A tyrosine on a loop of the polyisoprenoid-binding protein YceI from Rehaibacterium terrae sits in the middle of the site considered here. Leucines, a proline and an isoleucine make a greasy patch on one side of it, while a histidine, an arginine and an aspartate make the other side more polar. Against this surface lies a 64-residue, three-helix minibinder. All the structures and binding effects that follow are computed, and none has been measured.

The target sequence: MFRSLFLAAFTLGLAAPSPAAERWAFDKAHTQVLFTVDHLGFTELTGQFRVIDGELMLDREDLTRSSVRATIRADSVDMNHDRLNAHLRNPDFFDVENHPELGFVSTAVERVGEDALKLHGELTMLGRTLPVVLDVKINQIGSHPLRGTPYAGFTATGRLDRTAWGMGYLAGPIGADIGIRINLEAAPVQE

The starting binder: PKNWTEAQIKAILLRQMREAKEARRRRREAGLPPEPPSEVAAQEEAAPDDELTPNFRESLELLQ

Structure prediction before any mutation:
């Protein structure tokens, strides 16, 4: 009796793994990486990166078991101005010839409300990897109304100091404090 | 911050240009391998310390 109960308790702990986080692909047409930067105190200008790739491992039963990784082509920076875009690709800013990609790898996901998470991760930019924290709103996890298949949308926001990564050029007149806004739409990877 | 003046911005640019030139000088004096060739670096090395080179002047123009 005791050995049978002990074995049943042990095997019950291993008998049926919960559904694991599933691989979800970014819907690139509906995914945006935006940033804001102060310009001489007059406004916060909005820029974007146009070329993004990544993978969401989404555990729909427990979002805190989820993870995300992303890469961003630094040369895809876009302030809607050709000369400014070229200037931002220079060694003083993104230095794209030496640092062609930005990278993000999540390290933890905390639930802070019914539709709110904190996403901890590490951002690599200009060859430096530093921790960042993003506030994530869960907009919808459900079924796509036209495709009929699972679909999800999130908005992540945060702030960082660009000088921490060594991007100190014109810090002051061009704000060091950078706003981050990411809109992510994703669907499960199909066979 | 706000209420930036042209003089303040030019001073920042000139300081950062001088810092770049000094960093290259210190690298040479320490015997470290040179950084890859750069038209920007060559222009800065040739220019007086009180004149903005084309790269830094472009930055000033784009701030306008």
């Amino acid at each position: 009796m005791f050995r049978s109960l002990f074995l049943a308790a042990f095997t019950l702990g291993l008998a049926a793994p919960s559904p694991a986080a599933e691989r979800w692909a970014f819907d690139k047409a509906h995914t945006q990486v935006l940033f804001t930067v102060d310009h001489l105190g007059f406004t916060e200008l909005t820029g974007q990166f146009r070329v993004i790739d990544g993978e969401l491992m989404l555990d729909r039963e427990d979002l805190t078991r989820s993870s995300v990784r992303a890469t961003i082509r630094a040369d895809s920076v876009d302030m809607n101005h050709d000369r400014l875009n070229a200037h931002l690709r220079n060694p003083d800013f993104f230095d794209v010839e030496n640092h062609p990609e930005l990278g993000f790898v999540s390290t933890a996901v905390e639930r802070v409300g019914e539709d709110a998470l904190k996403l901890h991760g590490e951002l690599t930019m200009l060859g430096r990897t530093l921790p960042v924290v993003l506030d994530v709103k869960i907009n919808q996890i459900g079924s796509h109304p036209l495709r009929g298949t699972p679909y999800a949308g999130f908005t992540a926001t945060g702030r960082l100091d660009r000088t921490a990564w060594g991007m100190g050029y014109l810090a002051g007149p061009i704000g060091a404090d950078i706003g981050i806004r990411i809109n992510l739409e994703a669907a499960p990877v199909q066979e | 911050p706000k209420n930036w003046t042209e003089a303040q911005i030019k001073a920042i640019l000139l300081r950062q240009m001088r810092e770049a030139k000094e960093a290259r000088r210190r690298r040479r004096e320490a015997g470290l391998p040179p950084e890859p060739p750069s038209e920007v670096a060559a222009q800065e090395e040739a220019a007086p310390d009180d004149e903005l080179t084309p790269n830094f002047r472009e930055s000033l123009e784009l701030l306008q």

The tyrosine is the target's Tyr169, and the binder approaches it with helices 1 and 3. Each round mutates the best design so far, which I call the reference, and is judged against it.

## Round 1: L63M

The binder's Leu63, at the end of helix 3, rests against the target's Leu40, Leu170 and Ile174 and makes a backbone hydrogen bond to His39. Swapped into the starting design, L63M boosts predicted binding, and this becomes the reference.

Methionine keeps the target's Leu40 and Ile174 but gives up Leu170 and the hydrogen bond. Its flexible, unbranched chain may settle more comfortably into the patch, though the contacts themselves do not account for the gain.

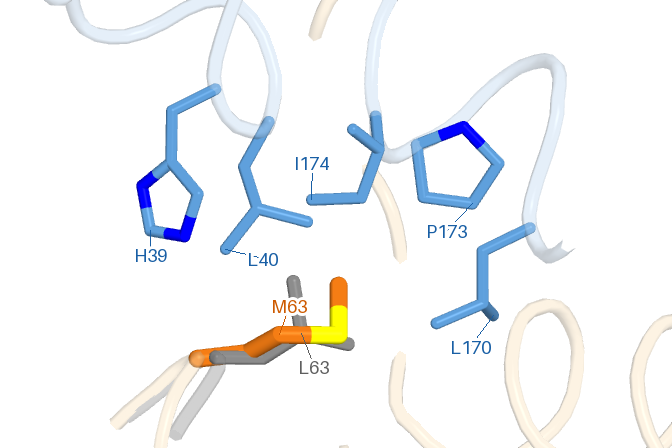
L63M beside the target's His39, Leu40, Leu170, Pro173 and Ile174, with the old side chain gray, the new one orange and target residues blue. Each close-up shows one of several predicted models, with close polar atoms joined by dashes; only those that persist from model to model count as bonds in the text.

## Round 2: K2Q/E58N

The binder's Lys2, in the N-terminal loop, only grazes the target's Leu40 and Gly41. Glu58, on helix 3, forms a salt bridge with the target's Arg83 and lies against His87. Put simply, K2Q/E58N makes the binder stick less tightly in the prediction, and the reference stays.

The variant cannot be placed on the target with confidence. I suspect position 58, since asparagine is shorter than glutamate and has no charge to offer the arginine, but the two mutations are not tested separately.

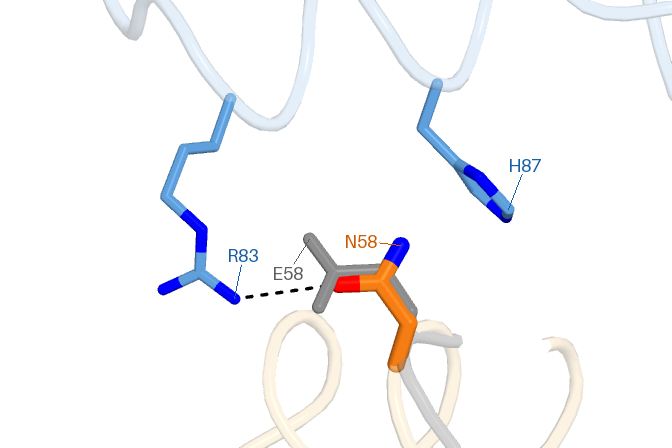
E58N with the target's Arg83 and His87.

## Round 3: I12A

In the reference, Ile12 on the binder's helix 1 touches the target's Leu170 and Pro173. The I12A mutant classifies as affinity-reducing by computation and is dropped.

No reliable bound arrangement emerges. Alanine's lone methyl group probably cannot cover the nonpolar surface that isoleucine buries, leaving helix 1 with a poorer hold on the loop.

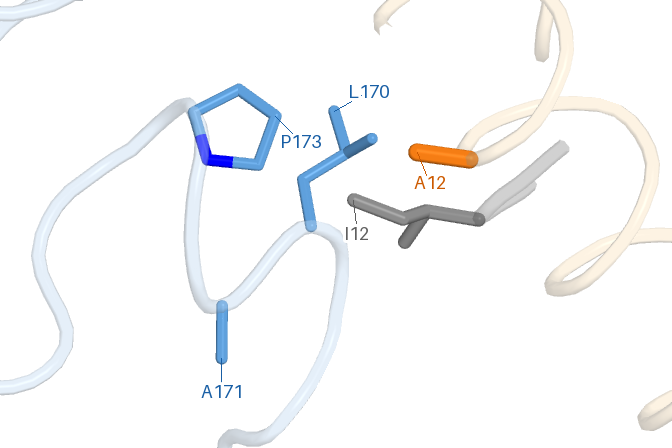
I12A with the target's Leu170, Ala171 and Pro173.

## Round 4: W4Y/I9R

The binder's Trp4, in the loop before helix 1, lies across the target's Leu40, Gly172 and Pro173, and Ile9 on helix 1 meets the same proline. Introduced into the reference, W4Y/I9R severely impairs predicted binding, so neither mutation is kept.

The model finds no convincing way to dock this variant. Tyrosine offers a smaller ring than tryptophan, and arginine brings a charge to a hydrophobic spot. Either could be responsible, or both.

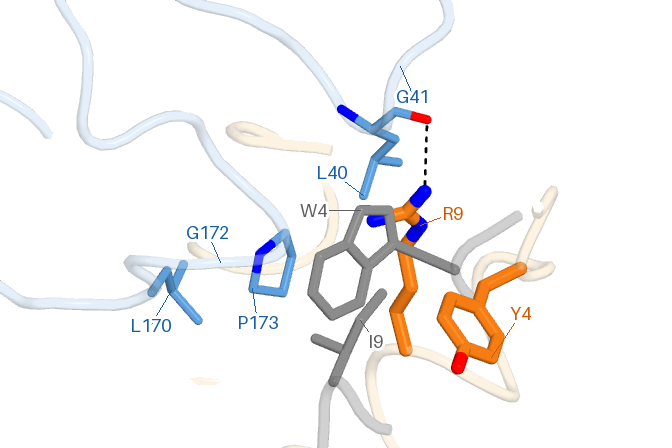
W4Y and I9R with the target's Leu40, Gly41, Leu170, Gly172 and Pro173.

## Round 5: A20K/E61R

Ala20, on the binder's helix 1, has no consistent partner, while Glu61 on helix 3 pairs with the target's Arg83. With A20K/E61R the binder is expected to stick more tightly, and both mutations enter the reference.

Lys20 now reaches the target's Asp92 and forms a salt bridge. Arg61, however, trades a salt bridge for a positive charge close to Arg83, which should be unfavorable. My reading is that the new lysine outweighs that cost, perhaps because Glu58 still serves Arg83, but the gain belongs to the pair.

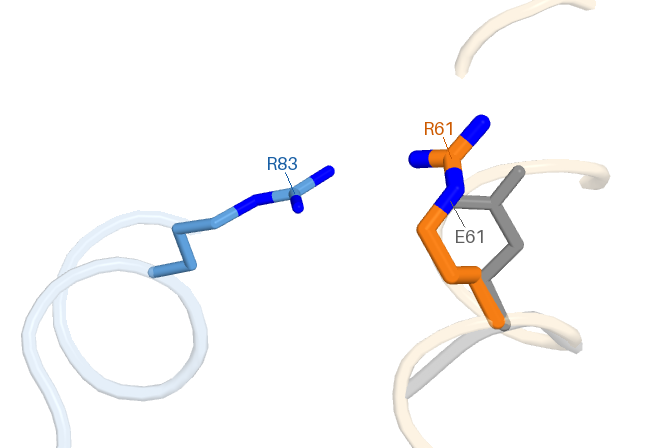
E61R with the target's Arg83.

## Round 6: I9Y

Here the binder's Ile9, which leans on the target's Pro173, is changed alone. The calculation classes I9Y as strongly affinity-reducing, and isoleucine stays.

The variant's position on the target is uncertain. Aromatic rings often stack well on proline, but this spot may lack room for one. Both tyrosine here and arginine in round 4 are longer and more polar than isoleucine, which suggests a need for a compact aliphatic side chain.

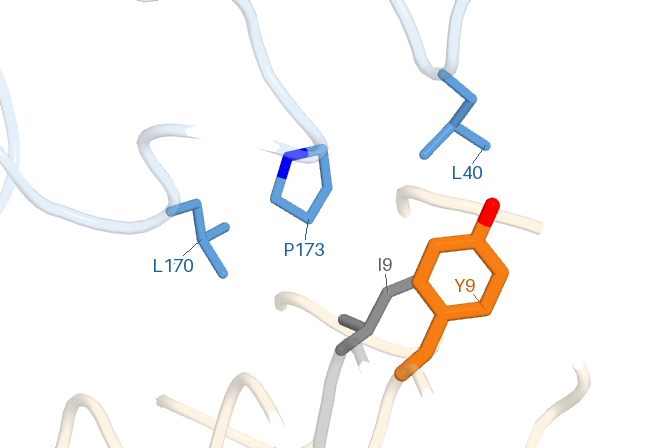
I9Y with the target's Leu40, Leu170 and Pro173.

## Round 7: V40I/M63L

The binder's Val40, on helix 2, touches the target's Pro91, and its Met63 sits against the target's Leu40 and Ile174. Swapped into the reference, V40I/M63L leaves predicted binding essentially unaltered and is not adopted.

Ile40 extends to the target's Asn90 as well as Pro91, and Leu63 recovers Leu170 and the backbone hydrogen bond to His39. Since round 1 favored methionine, a gain at 40 might be offsetting a loss at 63. Alternatively, the preference for methionine may matter less in this background.

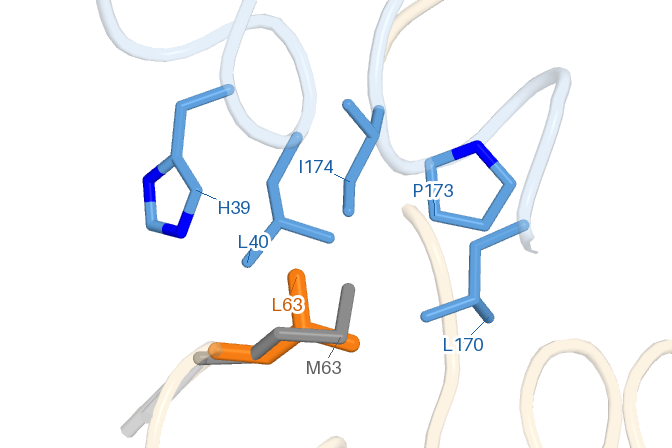
M63L with the target's His39, Leu40, Leu170, Pro173 and Ile174.

## Round 8: L62Y

Leu62, on the binder's helix 3, nestles among Arg83, Leu84 and His87 on a target helix. In short, L62Y makes the modelled binder stick far less tightly, and it is discarded.

Tyrosine hydrogen-bonds to Arg83 and lies along it, but loses Leu84 and His87. Elsewhere the binder's Met63 picks up the target's Pro173, while its Pro36 leaves Asn98, its Val40 leaves Pro91 and its Glu44 moves away from the like-charged Asp92. The ring seems too large for the leucine's niche and probably shifts the whole binder, a cost the new hydrogen bond does not repay.

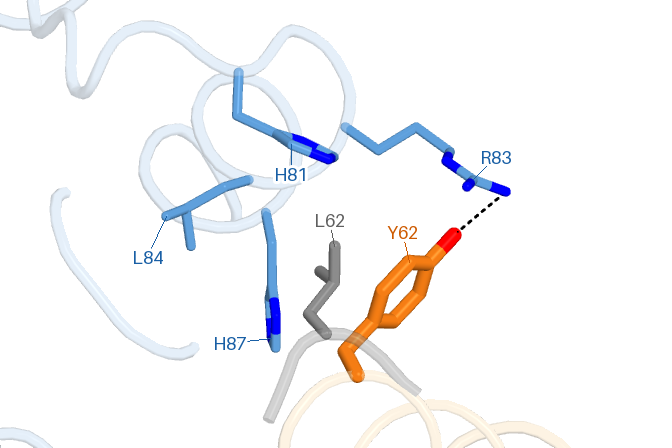
L62Y with the target's His81, Arg83, Leu84 and His87.

## Round 9: S59K

The binder's Ser59, on helix 3, hydrogen-bonds to the target's His87 and Tyr169 and sits snugly against the tyrosine. The S59K mutant falls in the strongly affinity-reducing class of predictions and goes no further.

There is no trustworthy complex to inspect. Serine's short hydroxyl suits a tight polar gap, and lysine would probably both break those hydrogen bonds and force a long, charged chain into too little space.

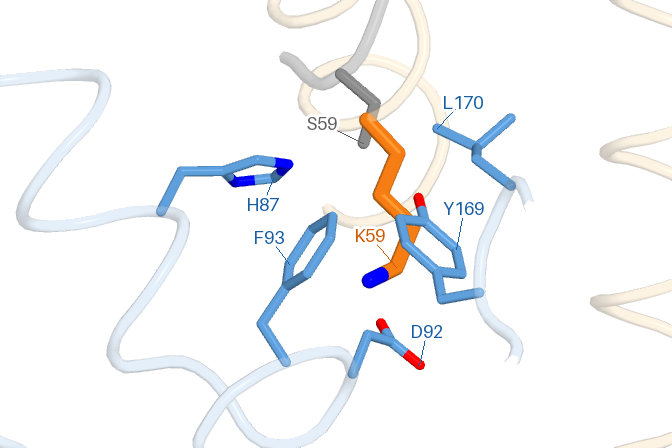
S59K, with the variant laid onto the earlier design's pose, among the target's His87, Asp92, Phe93, Tyr169 and Leu170.

## Round 10: P36H/M63I

Pro36, in the binder's loop before helix 2, touches the target's Asn98, and Met63 contacts the target's Leu40 and Ile174. Placed in the reference, P36H/M63I impairs computed binding, so both are left behind.

His36 meets the target's Pro91 and Asp95 and hydrogen-bonds to Asp95 and Asn98, while Ile63 makes the same contacts as leucine did. But the binder's Val40 loses Pro91, its Asn55 loses a hydrogen bond to Asp92, and its Glu44 draws away from that aspartate. Removing the proline may rearrange the loop, or β-branched isoleucine may suit the helix end poorly; this round cannot distinguish the two.

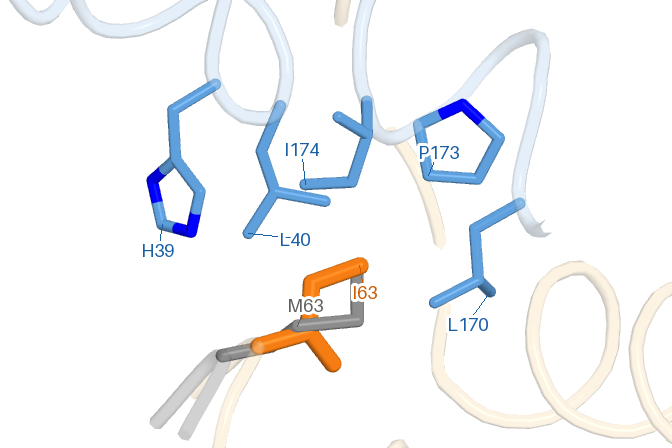
M63I with the target's His39, Leu40, Leu170, Pro173 and Ile174.

## Round 11: L13I

Leu13, on the binder's helix 1, contacts the target's Tyr169 and Leu170. With L13I the binder is predicted to stick much as before, and the reference keeps leucine.

Isoleucine holds on to Leu170 but no longer reaches Tyr169. Apparently a similarly sized hydrophobic residue is enough here, and this particular contact with the tyrosine is dispensable.

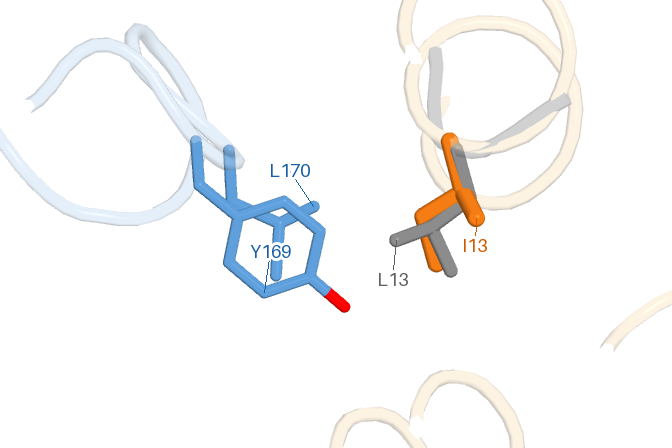
L13I with the target's Tyr169 and Leu170.

## Round 12: A23R/V40L

The binder's Ala23, on helix 1, makes no lasting contact with the target, and its Val40 rests on the target's Pro91. The computed verdict on A23R/V40L is affinity-enhancing, and the double mutant becomes the reference.

Arg23 finds no steady partner either, whereas the binder's new Leu40 covers the target's Asn90 along with Pro91. That extra reach is a tempting explanation, but isoleucine made the same contacts in round 7 with no net gain. Leucine's greater liking for helices, or an indirect effect of the arginine, could also contribute.

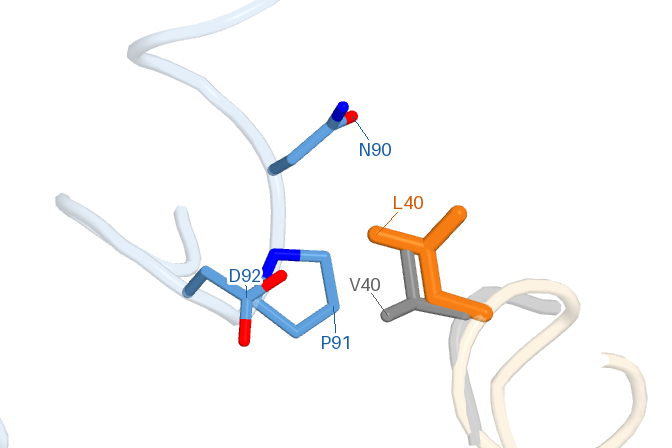
V40L with the target's Asn90, Pro91 and Asp92.

## Round 13: W4N

This time the binder's Trp4, spanning the target's Leu40, Gly172 and Pro173, is mutated alone. Swapped into the reference, W4N sharply weakens predicted binding, and tryptophan is retained.

Asparagine reaches only the target's Leu40. The binder's Ile12 also loses Leu170, although its Met63 gains Leu170, Pro173 and a backbone hydrogen bond to His39. The broad indole likely acts as a lid over the glycine and proline, something a small amide cannot do. That would also fit the result with tyrosine in round 4.

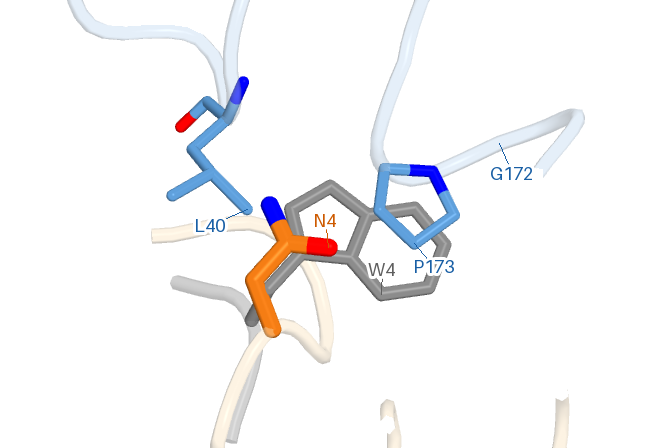
W4N with the target's Leu40, Gly172 and Pro173.

## Round 14: F56S

Phe56, on the binder's helix 3, lies against the target's Tyr169. Put simply, F56S makes the binder stick more tightly in the model, and it joins the reference.

Serine hardly brushes the tyrosine, so the contacts offer no explanation for the improvement. Possibly the phenyl ring crowds a region that the binder's Leu13, Gln16 and Ser59 already occupy.

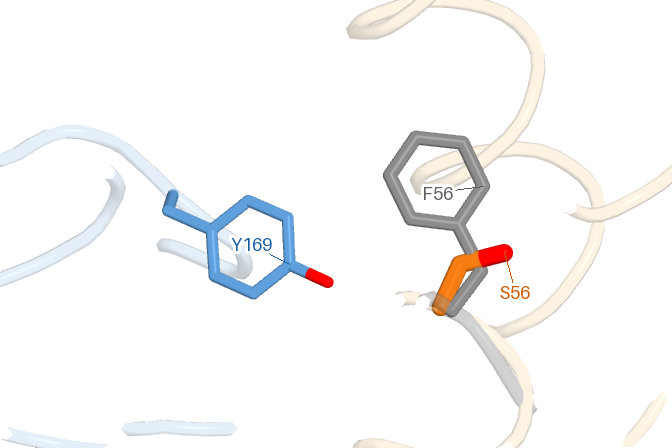
F56S with the target's Tyr169.

## Round 15: S38D

Ser38, in the binder's loop leading into helix 2, makes only glancing contact with the target's Pro91. The S38D mutant is classed as affinity-neutral in the prediction and is not carried forward.

Asp38 and the neighboring Glu39 both settle against Pro91, and the binder's Pro37 gains a backbone hydrogen bond to the target's Asn98 as Pro36 lets go of it. This peripheral loop seems able to rearrange its contacts with little net effect.

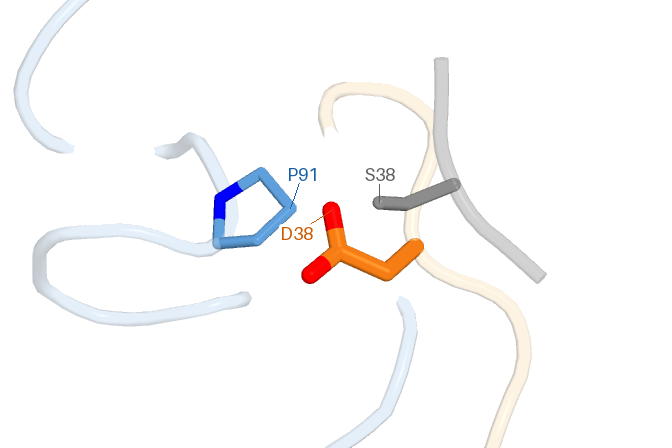
S38D with the target's Pro91.

## The resulting design

The best design is the one from round 14, carrying A20K/A23R/V40L/F56S/E61R/L63M. It is predicted to bind far better than the starting binder, with a confidently modelled interface.

Its sequence: PKNWTEAQIKAILLRQMREKKERRRRRREAGLPPEPPSELAAQEEAAPDDELTPNSRESLRLMQ

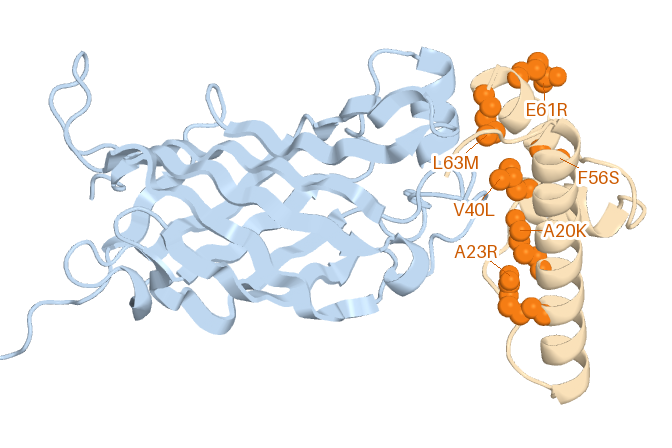
The whole final complex, with the target pale blue, the binder pale orange and the side chains that differ from the start as orange spheres.

The predictions favor a binder that covers the target's Leu40 and its Leu170 to Ile174 stretch with well-fitted hydrophobic side chains. That means tryptophan at binder position 4, isoleucine at 9 and 12, leucine or isoleucine at 13, and methionine at 63, with leucine a close alternative there. Around the target's Tyr169 they favor small or polar residues: Ser59 bonding to the tyrosine and His87, and serine over phenylalanine at 56. Gln16 bonds to the backbone of the target's Gly168 and Leu170, though it is never varied.

On the polar side, the favored design fits Leu62 among the target's Arg83, Leu84 and His87, and pairs Glu58 with Arg83. Its Lys20 and Asn55 engage Asp92, and a leucine at 40 lies on Asn90 and Pro91. The support for positions 20, 40 and 58 comes only from double mutants, and the like charges of Arg61 near the target's Arg83 and Glu44 near its Asp92 are not features to copy on this evidence.

What the predictions disfavor is shrinking the hydrophobic residues at 4 and 12, or putting larger side chains at 9, 59 and 62. At this site, a good fit appears to count for more than an added contact.